An antibody Fv against the molybdopterin synthase sulfur carrier subunit

A lysine in a loop of the target, the molybdopterin synthase sulfur carrier subunit, meets the starting antibody through a salt bridge, hydrogen bonds and side-chain packing. Around it lie further loops, a set of strands and a helix. All structures and binding effects described here are model predictions, not experimental findings.

Target sequence: MKIYARFFALYRERVGQTMVEMDLPEDATVADLVDDVLKRWPDFSPEPSKIVTAANKEYVKHTHVLEDGDEVAFIPPVSGGA

Starting Fv: VH: QVQLQESGPGLVKPSETLSLTCTVSGFTESFYEVHWVRQAPGKGLEWLGVIFGRRFTYYNTPFTSRLTISVDTSKNQFSLKLSSVTAADTAVYYCARFGKIALEHWGQGTLVTVSS VL: EIVLTQSPDFQSVTPKEKVTITCRASQSVGKFLHWYQQKPDQSPKLLIKHASTLESGIPSRFSGSGSGTDFTLTINSLEAEDAATYYCQQNQVVPWTFGQGTKLEIK

Folding the sequences together gives this model.
Amino acid sequence: MKIYARFFALYRERVGQTMVEMDLPEDATVADLVDDVLKRWPDFSPEPSKIVTAANKEYVKHTHVLEDGDEVAFIPPVSGGA
Amino acid sequence: QVQLQESGPGLVKPSETLSLTCTVSGFTESFYEVHWVRQAPGKGLEWLGVIFGRRFTYYNTPFTSRLTISVDTSKNQFSLKLSSVTAADTAVYYCARFGKIALEHWGQGTLVTVSS
Amino acid sequence: EIVLTQSPDFQSVTPKEKVTITCRASQSVGKFLHWYQQKPDQSPKLLIKHASTLESGIPSRFSGSGSGTDFTLTINSLEAEDAATYYCQQNQVVPWTFGQGTKLEIK
């Protein structure tokens, strides 16, 4: 199953790309995708379970089941003011 | 069906700020991602930047000090401001919606001429 | 920045001919290369995404191939309405970049 991961801001800086094609088993979840991203880029996030994700332009939980060809955006944390 | 329409003044004086609006209709999604692209007369396409998730922006390197992209989600309006313009900023400006992996929907474009 | 170089810059073609346009990237973009068509006084229109996937509503005479650094757009049996400028575009890395364009004219 092919999934297109999207990265911007600090996530893009850590990955070095805005678009990455990932191969996942059928019926994989967003959590499985996050795990694979962390395997490839170990410094991607200090709190992987809190990464905000959107699948096909809709915010989703990490339990969301993915379909072939889905686009998943990794939404950077809000830059809190000091 | 998604539709985008750019609007703006058409003529801007050198050193002033170019300000454009992109009005988007037909969105059923809660997450917006809009890109801006320009094309100087007789020239190719140049990617300017993106706004997504209401507040996250990324700008092409030459424009990081001059470009601001923003959104008013209550009006489905995206704005582009480019400060300190010169004749080199004369172009047709497009807004475009990112689909899954490419820019699927484009506005019709609006010409901005920078001239004294 | 990834530079995309298209070939040819311009081609005058006869209807029903096969046309090939190439795009070479200065470094690998995987399959994150897309093709757009722009007719005079119109906005760009997506033709091919992810190197080879035909966008919905685009005629089957258009096809794309390639990966890495070398990509090809092919028009089988050209029609008069295909007179336009064609751009490749990469979005694997920022800044996103376009090729310089290939203008096709019909004889």

Numbering is sequential along each chain. Antibody residues are marked heavy or light, and unmarked residues belong to the target. Each variant is compared with its parent, the best design so far, and its replacements are carried forward only if it improves on that parent.

The first variant has leucine in place of heavy Phe56, which rests on Pro76, and aspartate in place of light Asn91, whose backbone hydrogen-bonds to Thr18. Due to these replacements, the predicted interaction is undermined. No reliable pose emerges, so contacts cannot show which is responsible.

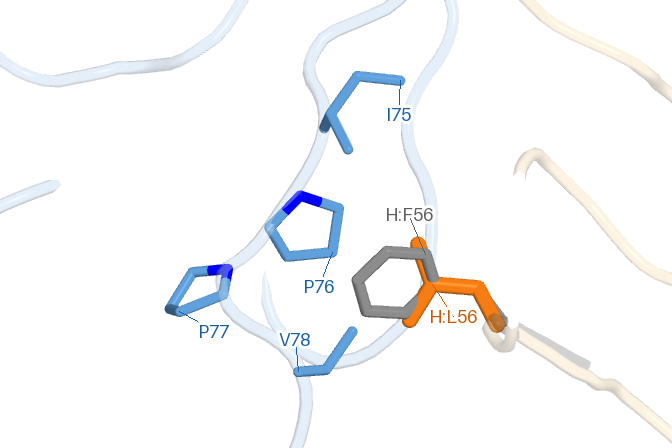
Leucine (orange) in place of heavy Phe56 (gray), with target Ile75, Pro76, Pro77 and Val78 in blue. Each close-up shows one of several predicted models, with close polar atoms joined by dashes; some don't hold up in repeat predictions, and the text doesn't count them.

Glutamine stands in place of both heavy Glu29, which lies against Lys57, and heavy Glu33, which forms salt bridges with Arg6 and Lys57. Against the target, this variant is predicted to perform far worse than the parent. Its placement is uncertain, but losing negative charge opposite these basic residues is a plausible cause.

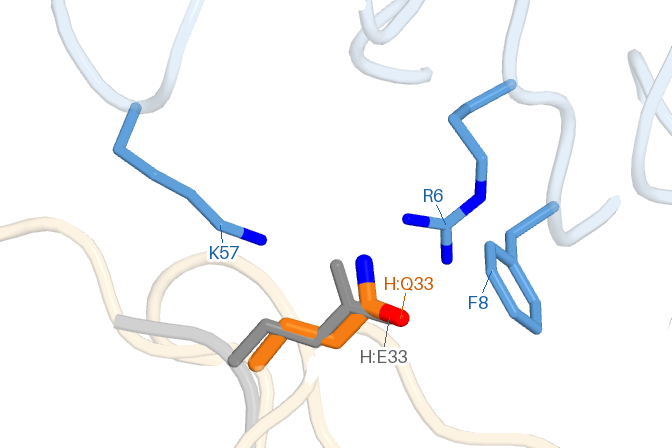
Glutamine in place of heavy Glu33, overlaid on the parent's pose, with target Arg6, Phe8 and Lys57.

Leucine takes the place of heavy Ile101, which touches Tyr4 and Met19, and phenylalanine that of light Gln92, which touches Gln17 and bonds through its backbone to Thr18. Once these are introduced, the Fv becomes a tighter predicted binder and the new parent. The leucine keeps Tyr4 and adds a backbone hydrogen bond to Glu71, while the phenylalanine preserves the existing contacts. The new bond may explain the gain, although neither replacement is tested alone.

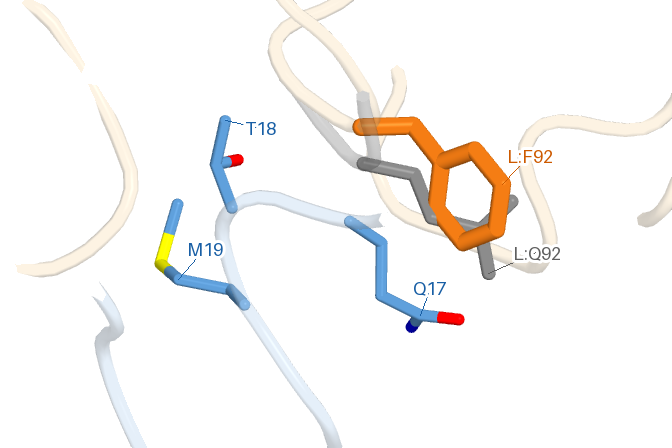
Phenylalanine in place of light Gln92, with target Gln17, Thr18 and Met19.

The next variant has glycine in place of heavy Phe56, now against Ile75 and Pro76, and asparagine in place of light Phe92, against Gln17. So altered, the Fv is expected to bind as before. Glycine makes no lasting contact, while asparagine hydrogen-bonds to Gln17 and retains the backbone bonds to Thr18. Neither ring appears essential.

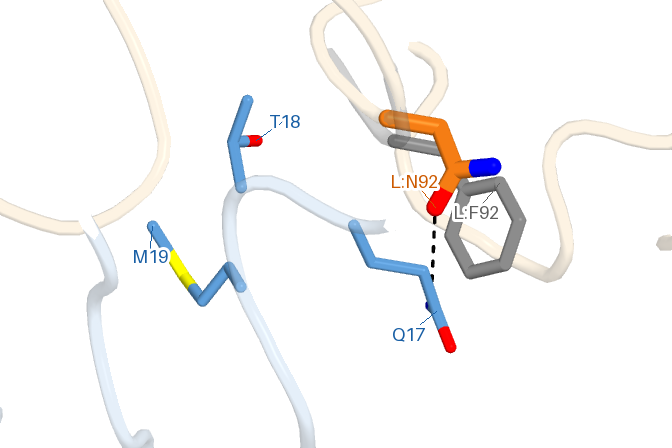
Asparagine in place of light Phe92, with target Gln17, Thr18 and Met19.

Phenylalanine is put in place of heavy Lys100, which hydrogen-bonds to the Gly69 backbone, and methionine in place of heavy Leu101, which meets Tyr4 and Glu71. The predicted effect on binding is a large impairment. Methionine reproduces the leucine's contacts, whereas phenylalanine lies against Tyr4, Gly69 and Glu71 without the hydrogen bond. Losing a positive side chain beside acidic target residues may be the greater cost.

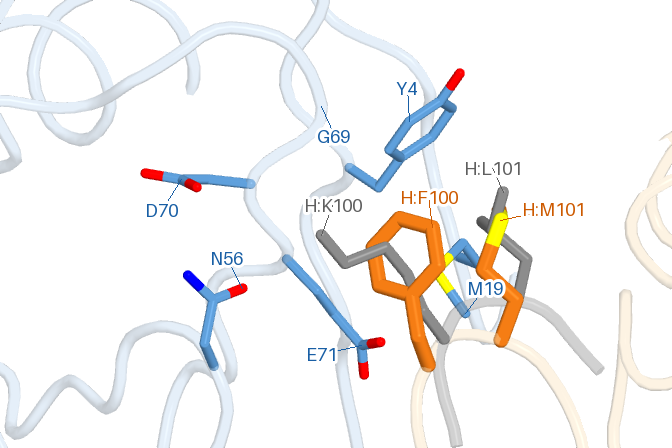
Phenylalanine and methionine in place of heavy Lys100 and heavy Leu101, with target Tyr4, Gly69 and Glu71.

Serine stands in place of heavy Arg55, which touches Val78, and glutamine returns in place of light Phe92, beside Gln17 and Thr18. Predicted affinity, with the parent as reference, is maintained. Serine has no stable contact and glutamine matches the phenylalanine's, suggesting that both side chains matter little.

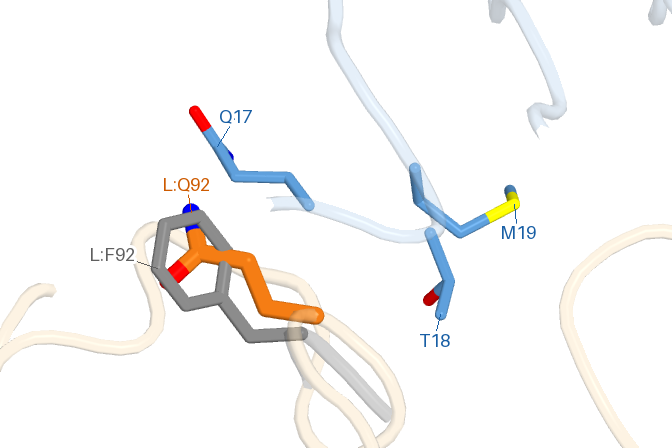
Glutamine in place of light Phe92, with target Gln17, Thr18 and Met19.

A single replacement puts tryptophan in place of heavy Glu29, which lies against Lys57. Due to this change, the modelled interaction is weakened. Tryptophan finds no steady partner, and neighbouring heavy Ser30 loses its backbone bonds to Lys57 and Glu58. The bulky ring probably unsettles the loop, while also removing a charge complementary to the lysine.

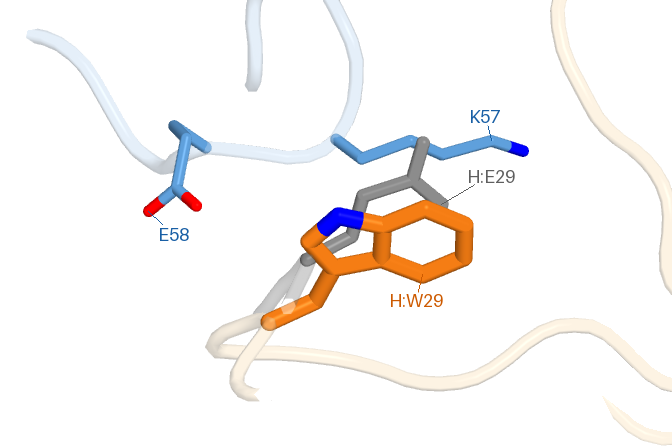
Tryptophan in place of heavy Glu29, with target Lys57 and Glu58.

Asparagine appears in place of both heavy Ser30, which hydrogen-bonds to Lys57 and Glu58, and heavy Phe98, which covers Arg6 and Met19. This variant is computed to perform worse than the parent. Heavy Asn30 shifts to Tyr59, and heavy Asn98 keeps only its backbone bond to Lys57. Either the altered bonding or the lost aromatic packing could be responsible.

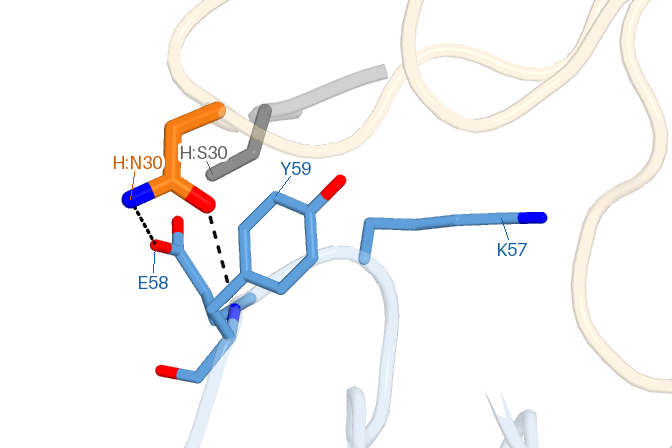
Asparagine in place of heavy Ser30, with target Lys57, Glu58 and Tyr59.

Threonine in place of heavy Ser30, the partner of Lys57 and Glu58, accompanies tyrosine in place of light Phe32, which sits on Tyr4, Met19 and Val20. Once both are introduced, the Fv becomes a much weaker predicted binder. It cannot be placed with confidence, leaving the cost of these small additions unexplained.

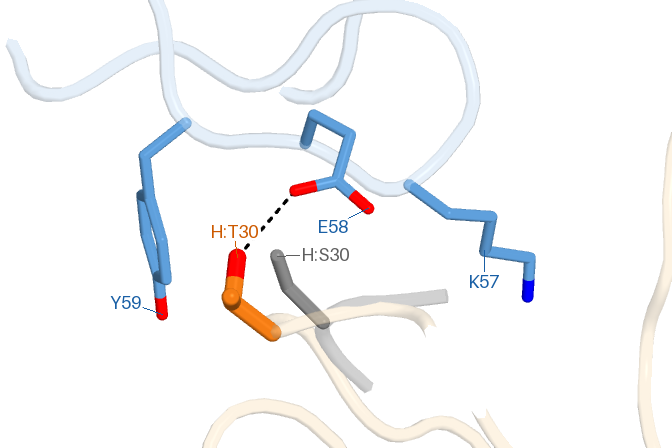
Threonine in place of heavy Ser30, with target Lys57, Glu58 and Tyr59.

Another variant has asparagine in place of heavy Arg55, against Val78, and aspartate in place of light Val94, against Arg12. Carrying these, the Fv is predicted to bind as readily as before. Asparagine lets go of Val78, while aspartate touches Thr18 and forms a salt bridge with Arg12. The bridge may only repay the cost of desolvating the charge, or offset the lost packing.

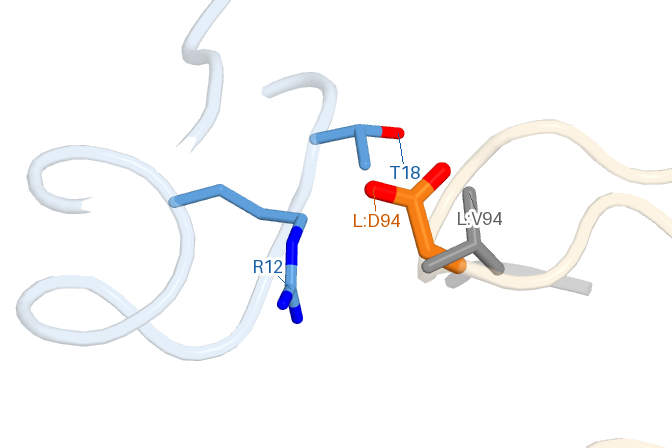
Aspartate in place of light Val94, with target Arg12 and Thr18.

Glutamate takes the place of heavy Tyr58, which in the parent touches Ala82, and leucine that of light Val94, against Arg12. The predicted effect is a large improvement, and this variant becomes the parent. The glutamate forms a salt bridge with Arg12 and hydrogen-bonds to the Ala9 backbone, while leucine packs against Arg12 and Thr18. Charge pairing and nonpolar packing plausibly cooperate around this helical arginine, though their shares cannot be separated.

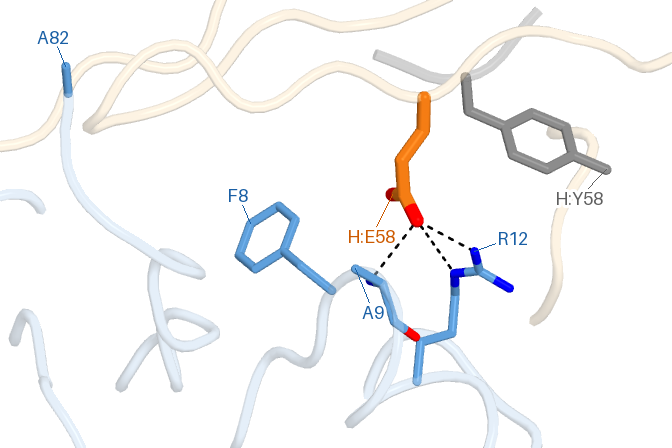
Glutamate in place of heavy Tyr58, with target Phe8, Ala9, Arg12 and Ala82.

Tryptophan stands in place of heavy Phe31, which nestles among Phe8, Ala54, Lys57, Tyr59, Ala73 and Ile75, and proline in place of heavy Leu101, which meets Tyr4, Met19 and Glu71. Computed affinity decreases sharply relative to the parent. Tryptophan loses Phe8, Ala54 and the backbone bond to Lys57, and the salt bridge from heavy Glu33 to Lys57 also goes. Proline, lacking an amide hydrogen, only grazes Glu71. An oversized ring and a missing backbone donor may both contribute.

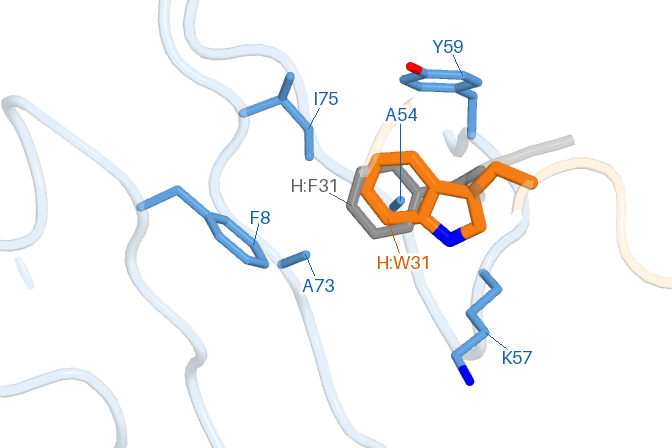
Tryptophan in place of heavy Phe31, with target Phe8, Ala54, Lys57, Tyr59, Ala73 and Ile75.

A single replacement puts methionine in place of heavy Phe56, which now touches Ile75, Pro76 and Val78. Due to this change, the predicted interaction is reinforced, and the variant becomes the parent. Methionine touches only Pro76, while heavy Lys100 gains packing against Glu71. A flexible side chain may fit this loop more easily, but the contacts offer no clear explanation.

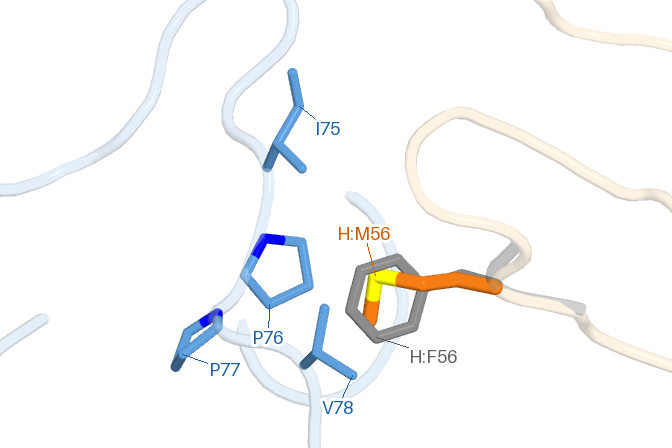
Methionine in place of heavy Phe56, with target Ile75, Pro76, Pro77 and Val78.

Tyrosine takes the place of heavy Ser30, now bonded to Lys57, Glu58 and Tyr59, and glutamine that of heavy Glu33, paired with Arg6 and Lys57. Against the target, this variant is expected to perform far worse than the parent. Tyrosine merely leans on Tyr59, and glutamine hydrogen-bonds to Arg6 and touches Phe8 without forming salt bridges. The polar network around Lys57 seems to suffer from both sides.

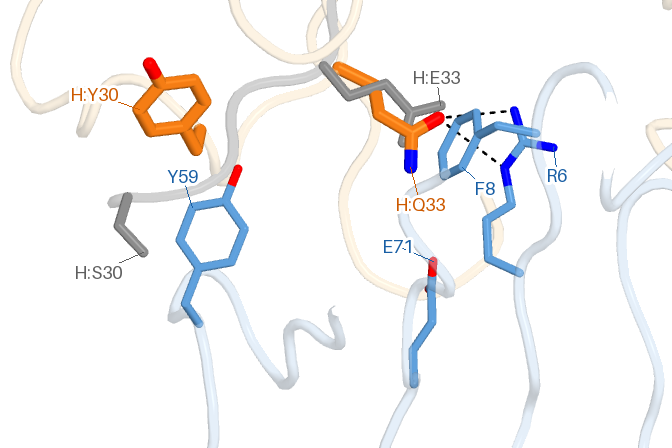
Tyrosine and glutamine in place of heavy Ser30 and heavy Glu33, with the parent overlaid on the variant's pose near target Arg6, Phe8, Tyr59 and Glu71.

Leucine in place of heavy Ser30, with its bonds from Lys57 to Tyr59, accompanies serine in place of light Phe92, against Gln17. Once these are introduced, the Fv becomes a weaker binder in the model. Leucine only touches Tyr59, and heavy Phe31 loses its backbone bond to Lys57. The new serine gives up Gln17 but holds Thr18. Given the earlier tolerance at light position 92, leucine is the likelier cause.

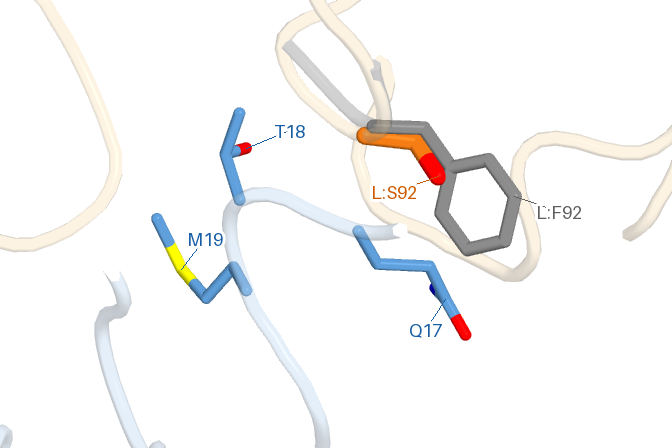
Serine in place of light Phe92, with target Gln17, Thr18 and Met19.

Proline stands in place of heavy Phe31, which occupies the largely nonpolar patch beside Lys57, and alanine in place of heavy Gly53, which grazes Tyr59. So modified, the Fv is predicted to bind less readily. Alanine reaches Ile75, but proline loses Phe8, Ala73 and the backbone bond to Lys57, and heavy Ser30 loses its bonds to Glu58 and Tyr59. Proline probably both underfills the patch and distorts the loop.

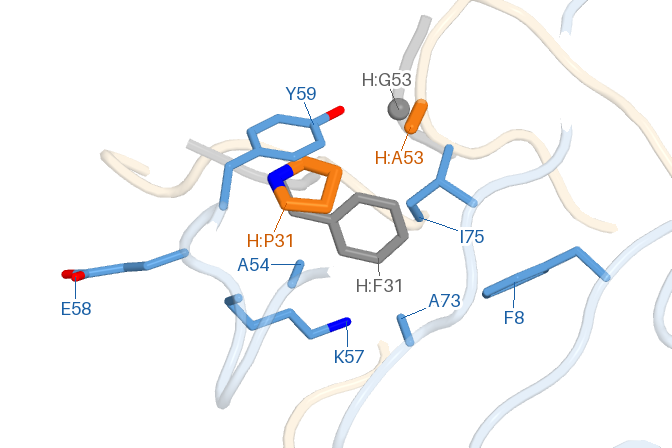
Proline and alanine in place of heavy Phe31 and heavy Gly53, with target Phe8, Lys57, Tyr59, Ala73 and Ile75.

Tryptophan takes the place of heavy Thr28, which brushes Glu58, and methionine that of heavy Ser30, bonded along the same target loop. The predicted effect on binding is an impairment. Tryptophan makes no persistent contact and methionine scarcely reaches Lys57 and Glu58, again suggesting that the serine's hydrogen bonds matter.

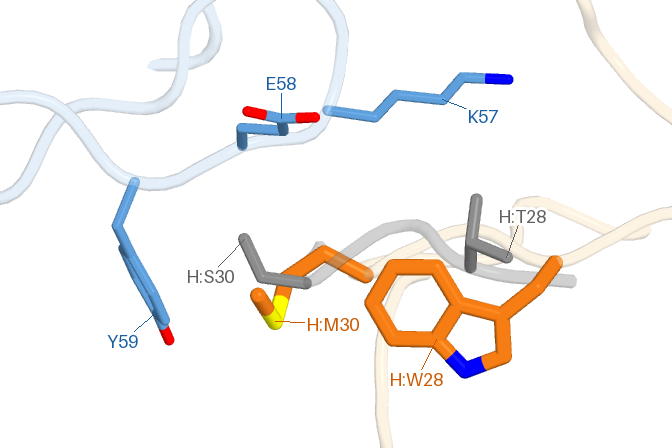
Tryptophan and methionine in place of heavy Thr28 and heavy Ser30, with target Lys57, Glu58 and Tyr59.

Methionine stands in place of heavy Glu33, the partner of Arg6 and Lys57, and threonine in place of heavy Lys100, which meets Gly69 and Glu71. Predicted affinity falls far below that of the parent. No dependable pose is available, but the loss of complementary charges is a reasonable explanation.

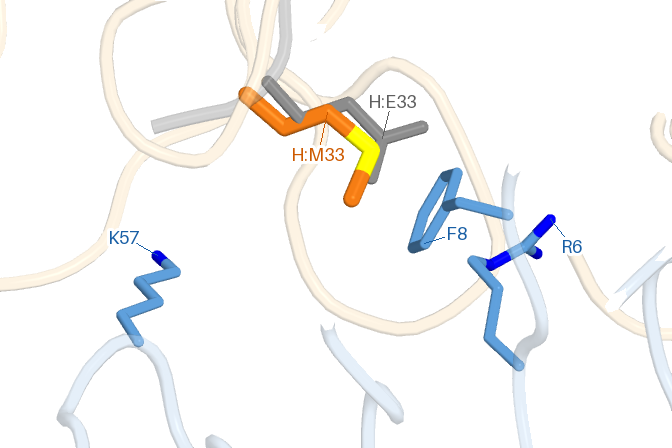
Methionine in place of heavy Glu33, with target Arg6, Phe8 and Lys57.

The best design overall carries heavy Met56, heavy Glu58, heavy Leu101, light Phe92 and light Leu94. Its interface is modelled with confidence, and it is predicted to bind far better than the starting Fv.

Final Fv: VH: QVQLQESGPGLVKPSETLSLTCTVSGFTESFYEVHWVRQAPGKGLEWLGVIFGRRMTEYNTPFTSRLTISVDTSKNQFSLKLSSVTAADTAVYYCARFGKLALEHWGQGTLVTVSS VL: EIVLTQSPDFQSVTPKEKVTITCRASQSVGKFLHWYQQKPDQSPKLLIKHASTLESGIPSRFSGSGSGTDFTLTINSLEAEDAATYYCQQNFVLPWTFGQGTKLEIK

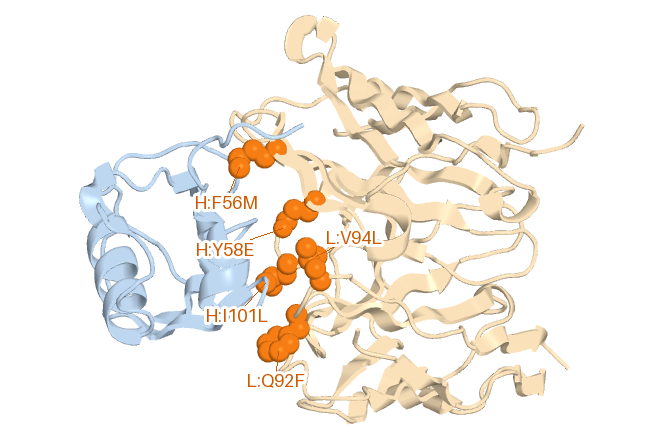
The whole final complex, with the target in pale blue, the Fv in pale orange and side chains that differ from the start as orange spheres.

The predictions favor a binder built around the target's Lys57 loop and the adjoining strands. On the heavy chain, this means glutamate at 33 to pair with Arg6 and Lys57, glutamate at 29, a small hydrogen-bonding serine at 30 and phenylalanine at 31 to fill the nonpolar patch. Heavy Phe98, heavy Leu101 and light Phe32 cover the strand surface around Tyr4 and Met19, while heavy Lys100 suits the acidic region near Glu71. At Arg12, the favored combination is glutamate at heavy 58 with leucine at light 94. Methionine is preferred to phenylalanine at heavy 56, whereas heavy 55 and light 92, the latter bonding through its backbone, appear permissive.

The predictions disfavor removing the charge at heavy 33 or 100, enlarging heavy Ser30, placing tryptophan at heavy 29 or 31, and placing proline at heavy 31 or 101, where the backbone bonds to the target. Only the preferences at heavy 29 and 56 rest on single replacements; the others are inferred from paired changes.